Designing a nanobody against ArdA

The target is the antirestriction protein ArdA from Oligella, or possibly one domain of it: MKDLIMDIRTPKGLKQVDLSKIGSYAELKAYIKDQFDTENLIVEFLPSPWFEEFVDENTEDLDPLIFEFLKLSEYEQEVVFDYWELTLGRESETLEDFKQELDLILNTLHLGTYEHPHYLLADIIERRLGDEAYYEVCNYINYRKAQIEYEHLYVNYGWNYFRRADLIDTDGLGK

The starting binder is a nanobody, numbered sequentially along its chain: DVQLVESGGGLVQPGGSLRLSCAASESISSVYRLAWYRQGPGEQRELVAVILKGGKTKYADSVKGRFTISRDNAKNMVYLLMSNLRPEDTAVYYCNRRTDLPWGQGTQVTVSS

The two are predicted to dock like this:
Amino acid sequence: MKDLIMDIRTPKGLKQVDLSKIGSYAELKAYIKDQFDTENLIVEFLPSPWFEEFVDENTEDLDPLIFEFLKLSEYEQEVVFDYWELTLGRESETLEDFKQELDLILNTLHLGTYEHPHYLLADIIERRLGDEAYYEVCNYINYRKAQIEYEHLYVNYGWNYFRRADLIDTDGLGK
Amino acid sequence: DVQLVESGGGLVQPGGSLRLSCAASESISSVYRLAWYRQGPGEQRELVAVILKGGKTKYADSVKGRFTISRDNAKNMVYLLMSNLRPEDTAVYYCNRRTDLPWGQGTQVTVSS
Repeated sequence: MKDLIMDIRTPKGLKQVDLSKIGSYAELKAYIKDQFDTENLIVEFLPSPWFEEFVDENTEDLDPLIFEFLKLSEYEQEVVFDYWELTLGRESETLEDFKQELDLILNTLHLGTYEHPHYLLADIIERRLGDEAYYEVCNYINYRKAQIEYEHLYVNYGWNYFRRADLIDTDGLGK
Repeated sequence: DVQLVESGGGLVQPGGSLRLSCAASESISSVYRLAWYRQGPGEQRELVAVILKGGKTKYADSVKGRFTISRDNAKNMVYLLMSNLRPEDTAVYYCNRRTDLPWGQGTQVTVSS
């Protein structure tokens, strides 16, 4: 897990909170009251720039949705952050919509993590054919042609590849 | 659900300006995210600008400094003010609040001399 230390401003100065040790917004507020004798949360510094998605721009309070996000593995968090690079941030505000957004990204849109698009294409073809048929023909696959045929159906940020959200009904890439 | 209808497109010369409008069927004051997208000839639809409920704006690199997104909650309108237009800005422009929702008809912007 990456560094999850945030700095908060208190009447006694800047204090550090390790978010990896806190399970909810309610628990965070209780911790701050117990440890720092304050009831108001003001985020000063975040563990990374991407967590700015979870800080209210007007109040500087922490969005409780961060705790739903932190239930994801570090790998899943990186996948979601990569997708949010493509969409300039998240689309949802409520817990229900946020859970649906995370599920959509991770379980419907994410094609996988690959150092080269040919590995993605190999996995797509294996899924469509099934293991037995794939391994009978895999040495004959023209990946240059496959890339030309499929490249308009996906996007990537870094090594994470995603279906295009507006094409999921027609792209043929779902399970 | 909130329906969004785009308008204000047209033919404009390079270097010109144009303001697109997006009319909402219901109040947008509580809508978390509103965005403009565009799709040029033979191209994929791309994100142009985002405005959040609290007023924060974000822009694609290709339009930073030239385009301004705004919202008027009293009129249930979202605007895209486009300045210093280039031929590459030629596209059908769409507004949307979530990419998993249906797209409208869009409004055509054509930048040519």

All structures and outcomes below are computed predictions, untested by experiment.

The first design puts aspartate in place of Ser30, a CDR1 residue that only grazes the target's Glu93. The binder is predicted to bind about as strongly as before. The aspartate makes no lasting contact, which suggests that this position contributes little. The starting binder remains the parent, meaning the best design so far and the basis of the next.

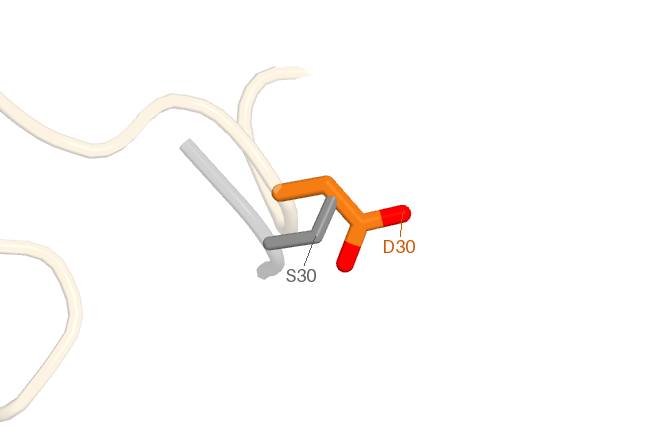
Aspartate in place of Ser30, with no target residue near enough to draw; close-ups show the old side chain in gray, the new in orange and target residues in blue. The close-ups each come from a single predicted structure, whose polar contacts are dashed; only those that persist from model to model count as bonds in the text.

The next design has alanine in place of Thr57, a CDR2 residue with no stable target contact. Its predicted binding is better than the parent's. Alanine makes no stable contact either, so the interface does not explain the gain. This design becomes the parent.

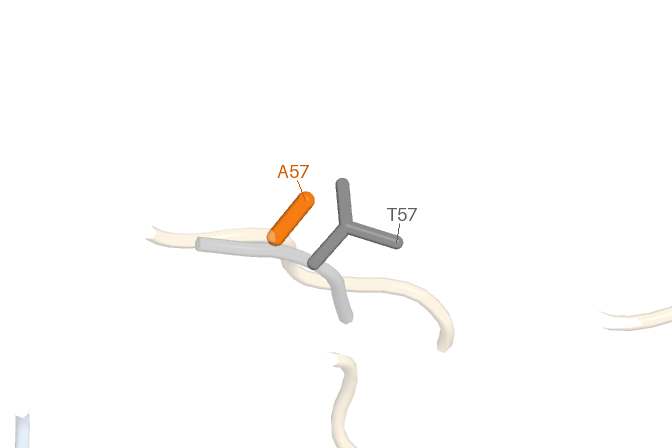
Alanine in place of Thr57, with no target residue near enough to draw.

Now glycine goes in place of Arg33 in CDR1. The arginine hydrogen-bonds to the target backbone from Thr87 through Arg90 and rests against Glu91. The variant is expected to bind far more loosely, and the parent stays. No reliable bound pose emerges. Arginine can donate hydrogen bonds to several backbone carbonyls at once, so removing it probably removes a central anchor.

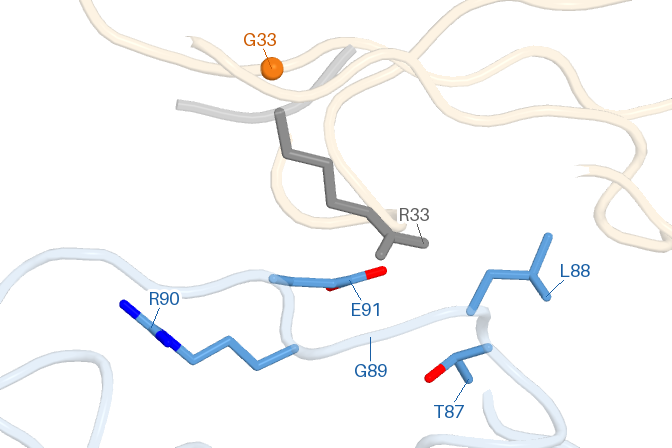
Glycine in place of Arg33, overlaid on the parent's pose beside target residues Thr87 to Glu91.

Two substitutions follow together: arginine in place of Lys56 in CDR2, which lies against the target's Glu57, and lysine in place of Arg98 in CDR3, which forms a salt bridge with the target's Asp97. The pair is predicted to be roughly neutral and is not kept. Arg56 gains a salt bridge and a hydrogen bond with Glu57, and bonds to the backbone of the target's Val55. Lys98, however, only skims Glu91 and Asp97, and the binder's Lys58 and Thr99 each lose a hydrogen bond. Gains and losses may cancel.

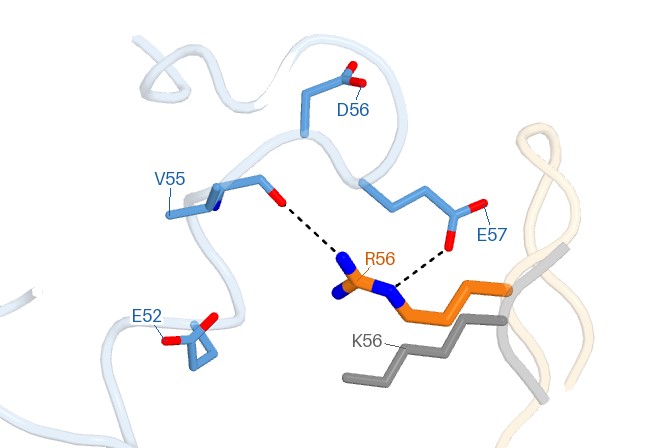
Arginine in place of Lys56, near the target's Val55, Asp56 and Glu57.

Another design combines phenylalanine in place of Leu52 in CDR2 with arginine in place of Asp100 in CDR3. Neither old residue holds a steady contact in the parent. Bearing both substitutions, the binder is predicted to bind more strongly, and it becomes the parent. Phe52 brushes the target's Leu88, Gly89 and Arg90, while Arg100 packs against its Ala165 and Ile168. The binder's Thr99 also settles against Ala165 and Asp166. A long, positive side chain plausibly suits this acidic region better than aspartate, but this design cannot apportion credit between the substitutions.

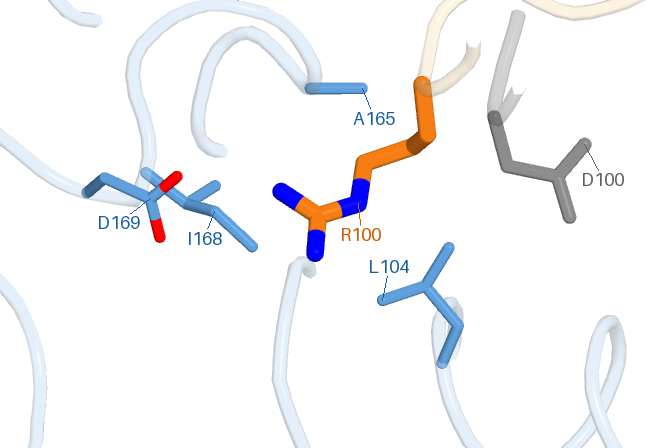
Arginine in place of Asp100, near the target's Leu104, Ala165, Ile168 and Asp169.

Back in CDR1, glutamine goes in place of Tyr32, which lies along the target loop from Arg90 to Glu93. Computed binding is much worse, so tyrosine stays. Gln32 contacts only Glu93, and the neighboring Arg33 loses its hydrogen bonds to the target's Gly89 and Arg90, though it gains a salt bridge with Glu91. The broad ring seems both to cover the loop and to help position Arg33.

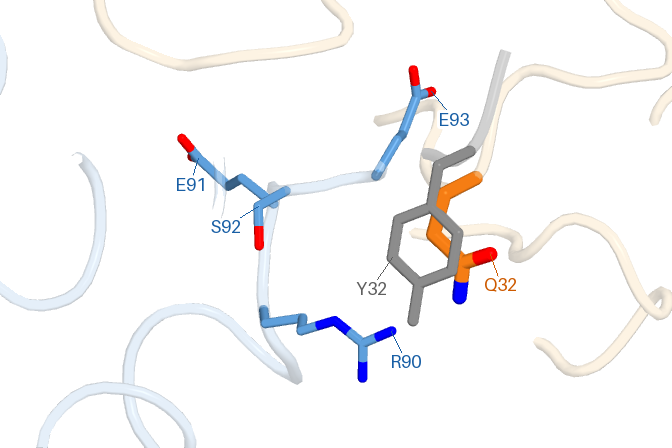
Glutamine in place of Tyr32, beside the target's Arg90, Glu91, Ser92 and Glu93.

The following design carries phenylalanine in place of Val50, a CDR2 residue nestled against the target's Leu88. It is expected to bind far more loosely than the parent and is dropped. The prediction yields no trustworthy pose. Both side chains are hydrophobic, so size is the likely problem: a space that fits valine may have no room for a ring.

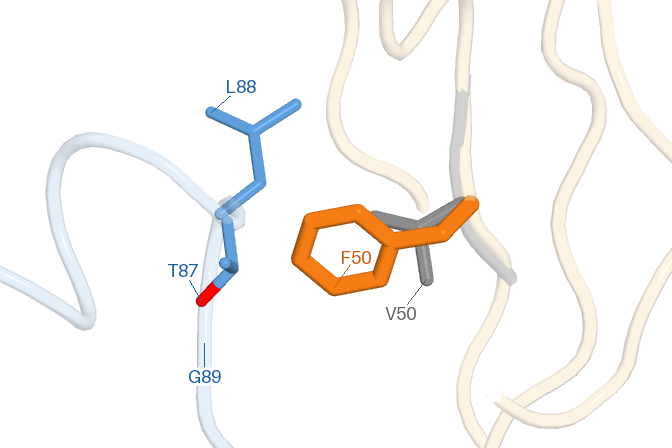
Phenylalanine in place of Val50, overlaid on the parent's pose near the target's Thr87, Leu88 and Gly89.

Next comes proline in place of Phe52, the CDR2 residue in light contact with the target's Leu88, Gly89 and Arg90. The substitution is predicted to be detrimental and is not kept. Proline has no steady contact, and the binder's Arg33 loses its bond to Arg90 and its Arg45 a salt bridge to Asp166, despite new hydrogen bonds from framework residues. Proline's constrained backbone may shift the binder's seating, so this does not show that phenylalanine itself caused the earlier gain.

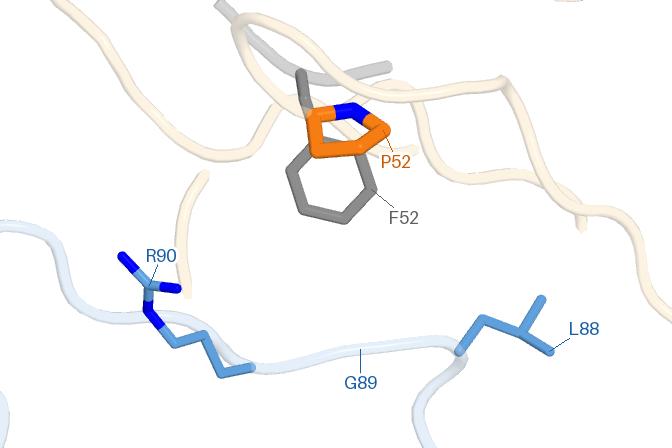
Proline in place of Phe52, near the target's Leu88, Gly89 and Arg90.

In CDR3, proline goes in place of Arg100, which leans on the target's Ala165 and Ile168. The binder is predicted to bind less strongly, and the parent stands. Pro100 makes no lasting contact, and the binder's Thr99 loses its backbone hydrogen bond to the target's Glu91. Either the lost side chain or a stiffened loop could be responsible.

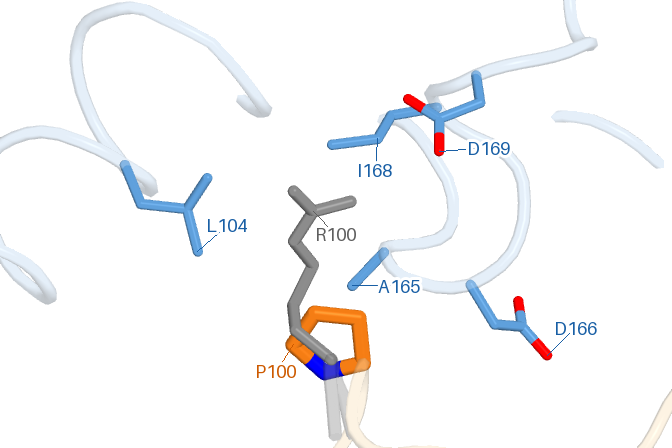
Proline in place of Arg100, near the target's Ala165, Asp166, Ile168 and Asp169.

A related design has alanine in place of Arg100, the same residue that meets Ala165 and Ile168. Its modelled binding is also worse, so arginine stays. Ala100 has no stable contact, and the binder's Arg98 and Thr99 lose some packing. Since alanine lacks proline's backbone constraint, the common cause is probably the loss of arginine's reach, and perhaps its charge.

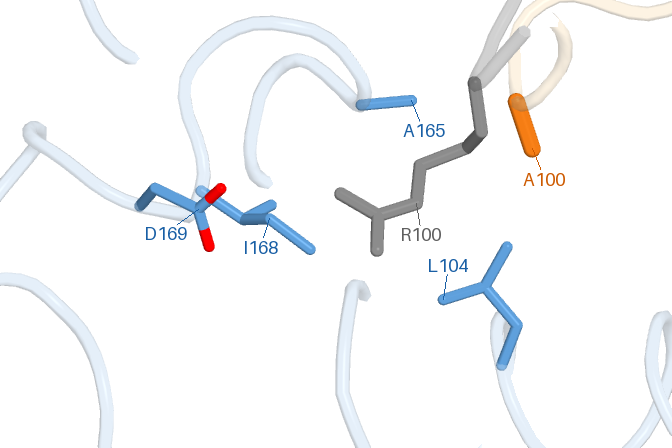
Alanine in place of Arg100, near the target's Leu104, Ala165, Ile168 and Asp169.

Valine then goes in place of Lys53 in CDR2, which forms a salt bridge with the target's Glu93. The variant is expected to bind far more loosely and is discarded. It cannot be placed on the target with confidence. Valine is short and uncharged, so the result suggests that this charge pair is important for docking.

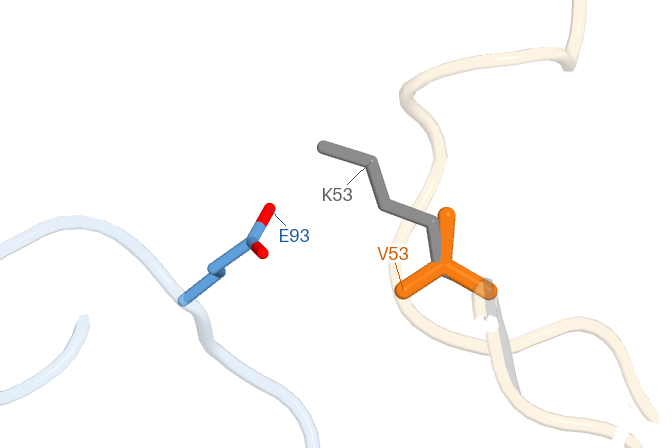
Valine in place of Lys53, overlaid on the parent's pose near the target's Glu93.

The next design pairs glycine in place of Ser30, at the edge of the target's Glu93, with serine in place of Thr99, which hydrogen-bonds to the target's Glu91 and packs against Ala165 and Asp166. The combination is predicted to be about neutral, leaving the parent unchanged. Gly30 still grazes Glu93, while Ser99 loses the bonds to Glu91 and only brushes Ala165 and Asp166. Those threonine contacts may be dispensable, unless glycine compensates in a way the contacts do not reveal.

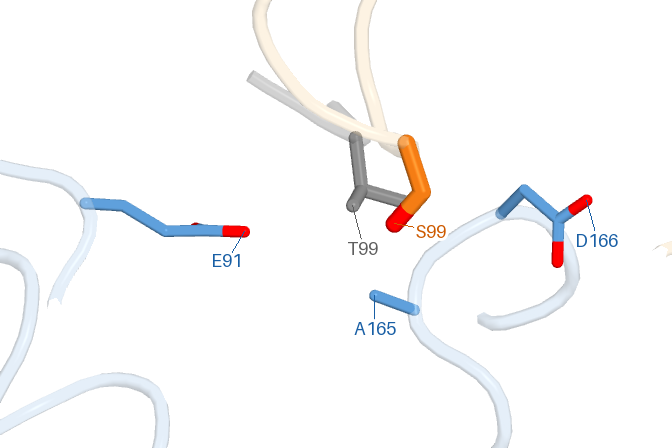
Serine in place of Thr99, near the target's Glu91, Ala165 and Asp166.

Another pair puts arginine in place of Tyr32, which covers the target's Arg90 to Glu93, and asparagine in place of Arg98, which packs against the target's Glu91 and forms a salt bridge with Asp97. The binder is predicted to bind less strongly, and neither substitution is kept. Arg32 gains a salt bridge with the target's Glu53 and bonds to its loop, but sits close to the like-charged Arg90. Asn98 offers Asp97 only a hydrogen bond. As with glutamine at position 32, the binder's Arg33 loses its bonds to Gly89 and Arg90. This again suggests a supporting role for tyrosine, although either substitution could contribute to the decline.

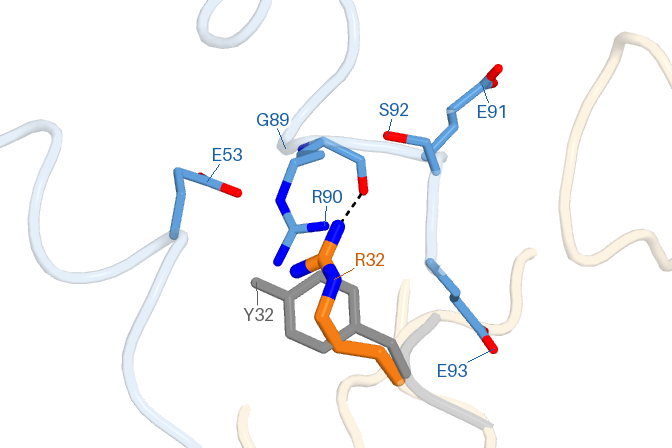
Arginine in place of Tyr32, with the parent overlaid on the new pose, near the target's Glu53 and Gly89 to Glu93.

Glycine in place of Arg33 now returns in the current parent, where the arginine bonds to the target backbone at Thr87, Gly89 and Arg90. Computed binding is again much worse, and arginine stays. Once more there is no dependable pose, so the substitutions at binder positions 52 and 100 apparently cannot make up for this anchor.

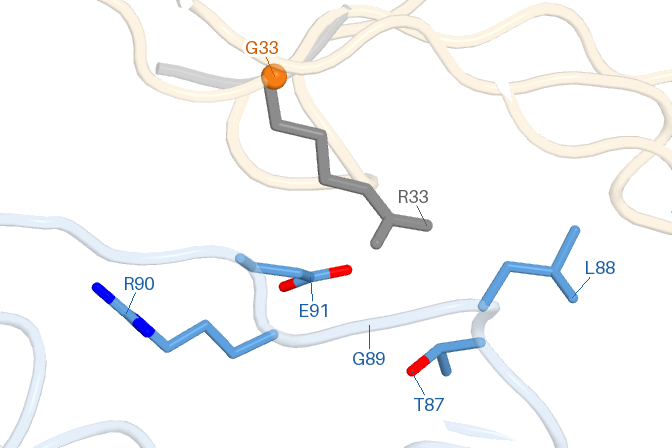
Glycine in place of Arg33, overlaid on the current parent's pose beside target residues Thr87 to Glu91.

A further design has phenylalanine in place of Tyr59, a CDR2 residue in slight contact with the target's Leu88. It is expected to bind on a par with the parent and is not adopted. Phe59 makes the same glancing contact, so the hydroxyl appears to add little.

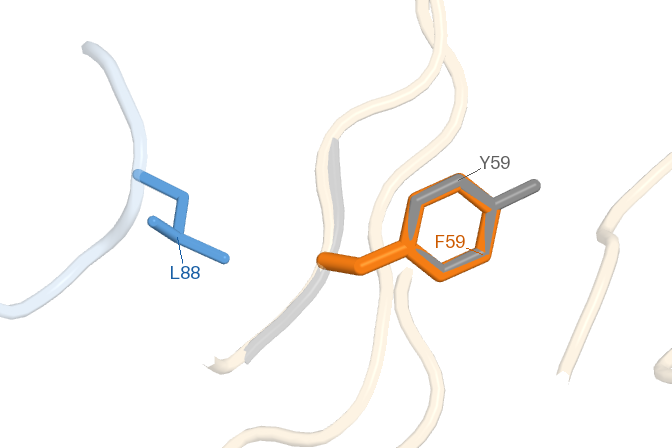
Phenylalanine in place of Tyr59, near the target's Leu88.

The best design overall carries phenylalanine in place of Leu52, alanine in place of Thr57 and arginine in place of Asp100. It is predicted to bind far better than the starting nanobody, with moderate confidence in the modelled interface.

Its sequence is: DVQLVESGGGLVQPGGSLRLSCAASESISSVYRLAWYRQGPGEQRELVAVIFKGGKAKYADSVKGRFTISRDNAKNMVYLLMSNLRPEDTAVYYCNRRTRLPWGQGTQVTVSS

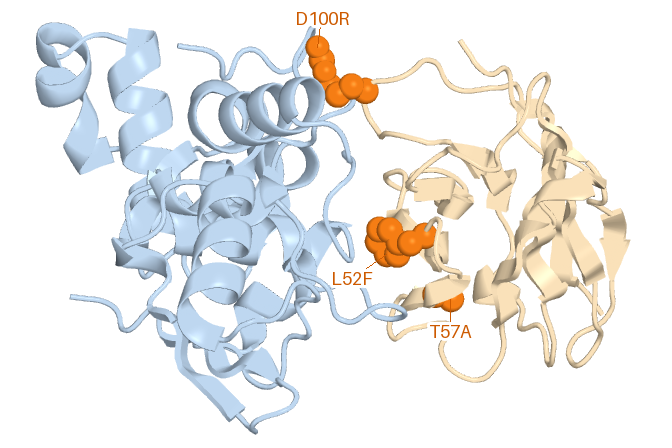
The final complex, with the target in pale blue, the binder in pale orange and the substituted side chains as orange spheres.

The predictions favor a binder that grips the target's loop from Thr87 to Glu93, with arginine at position 33 bonding to the backbone, tyrosine at 32 covering the loop and lysine at 53 pairing with Glu93. The target's Leu88 is best met by a compact hydrophobic residue at binder position 50, alongside Leu47. Around this core, the binder's Arg45, Lys58 and Arg98 pair with the target's Asp166, Glu53 and Asp97, although none is tested alone. Position 100 favors arginine, long enough to reach the target's Ala165 and Ile168, and position 57 favors alanine over threonine for reasons the contacts leave open.

Binder positions 30 and 59 appear tolerant of the small changes tried. The predictions argue against removing the side chain at 33, the charge at 53 or the ring at 32, and against a bulky ring at 50, proline at 52 or a short residue at 100.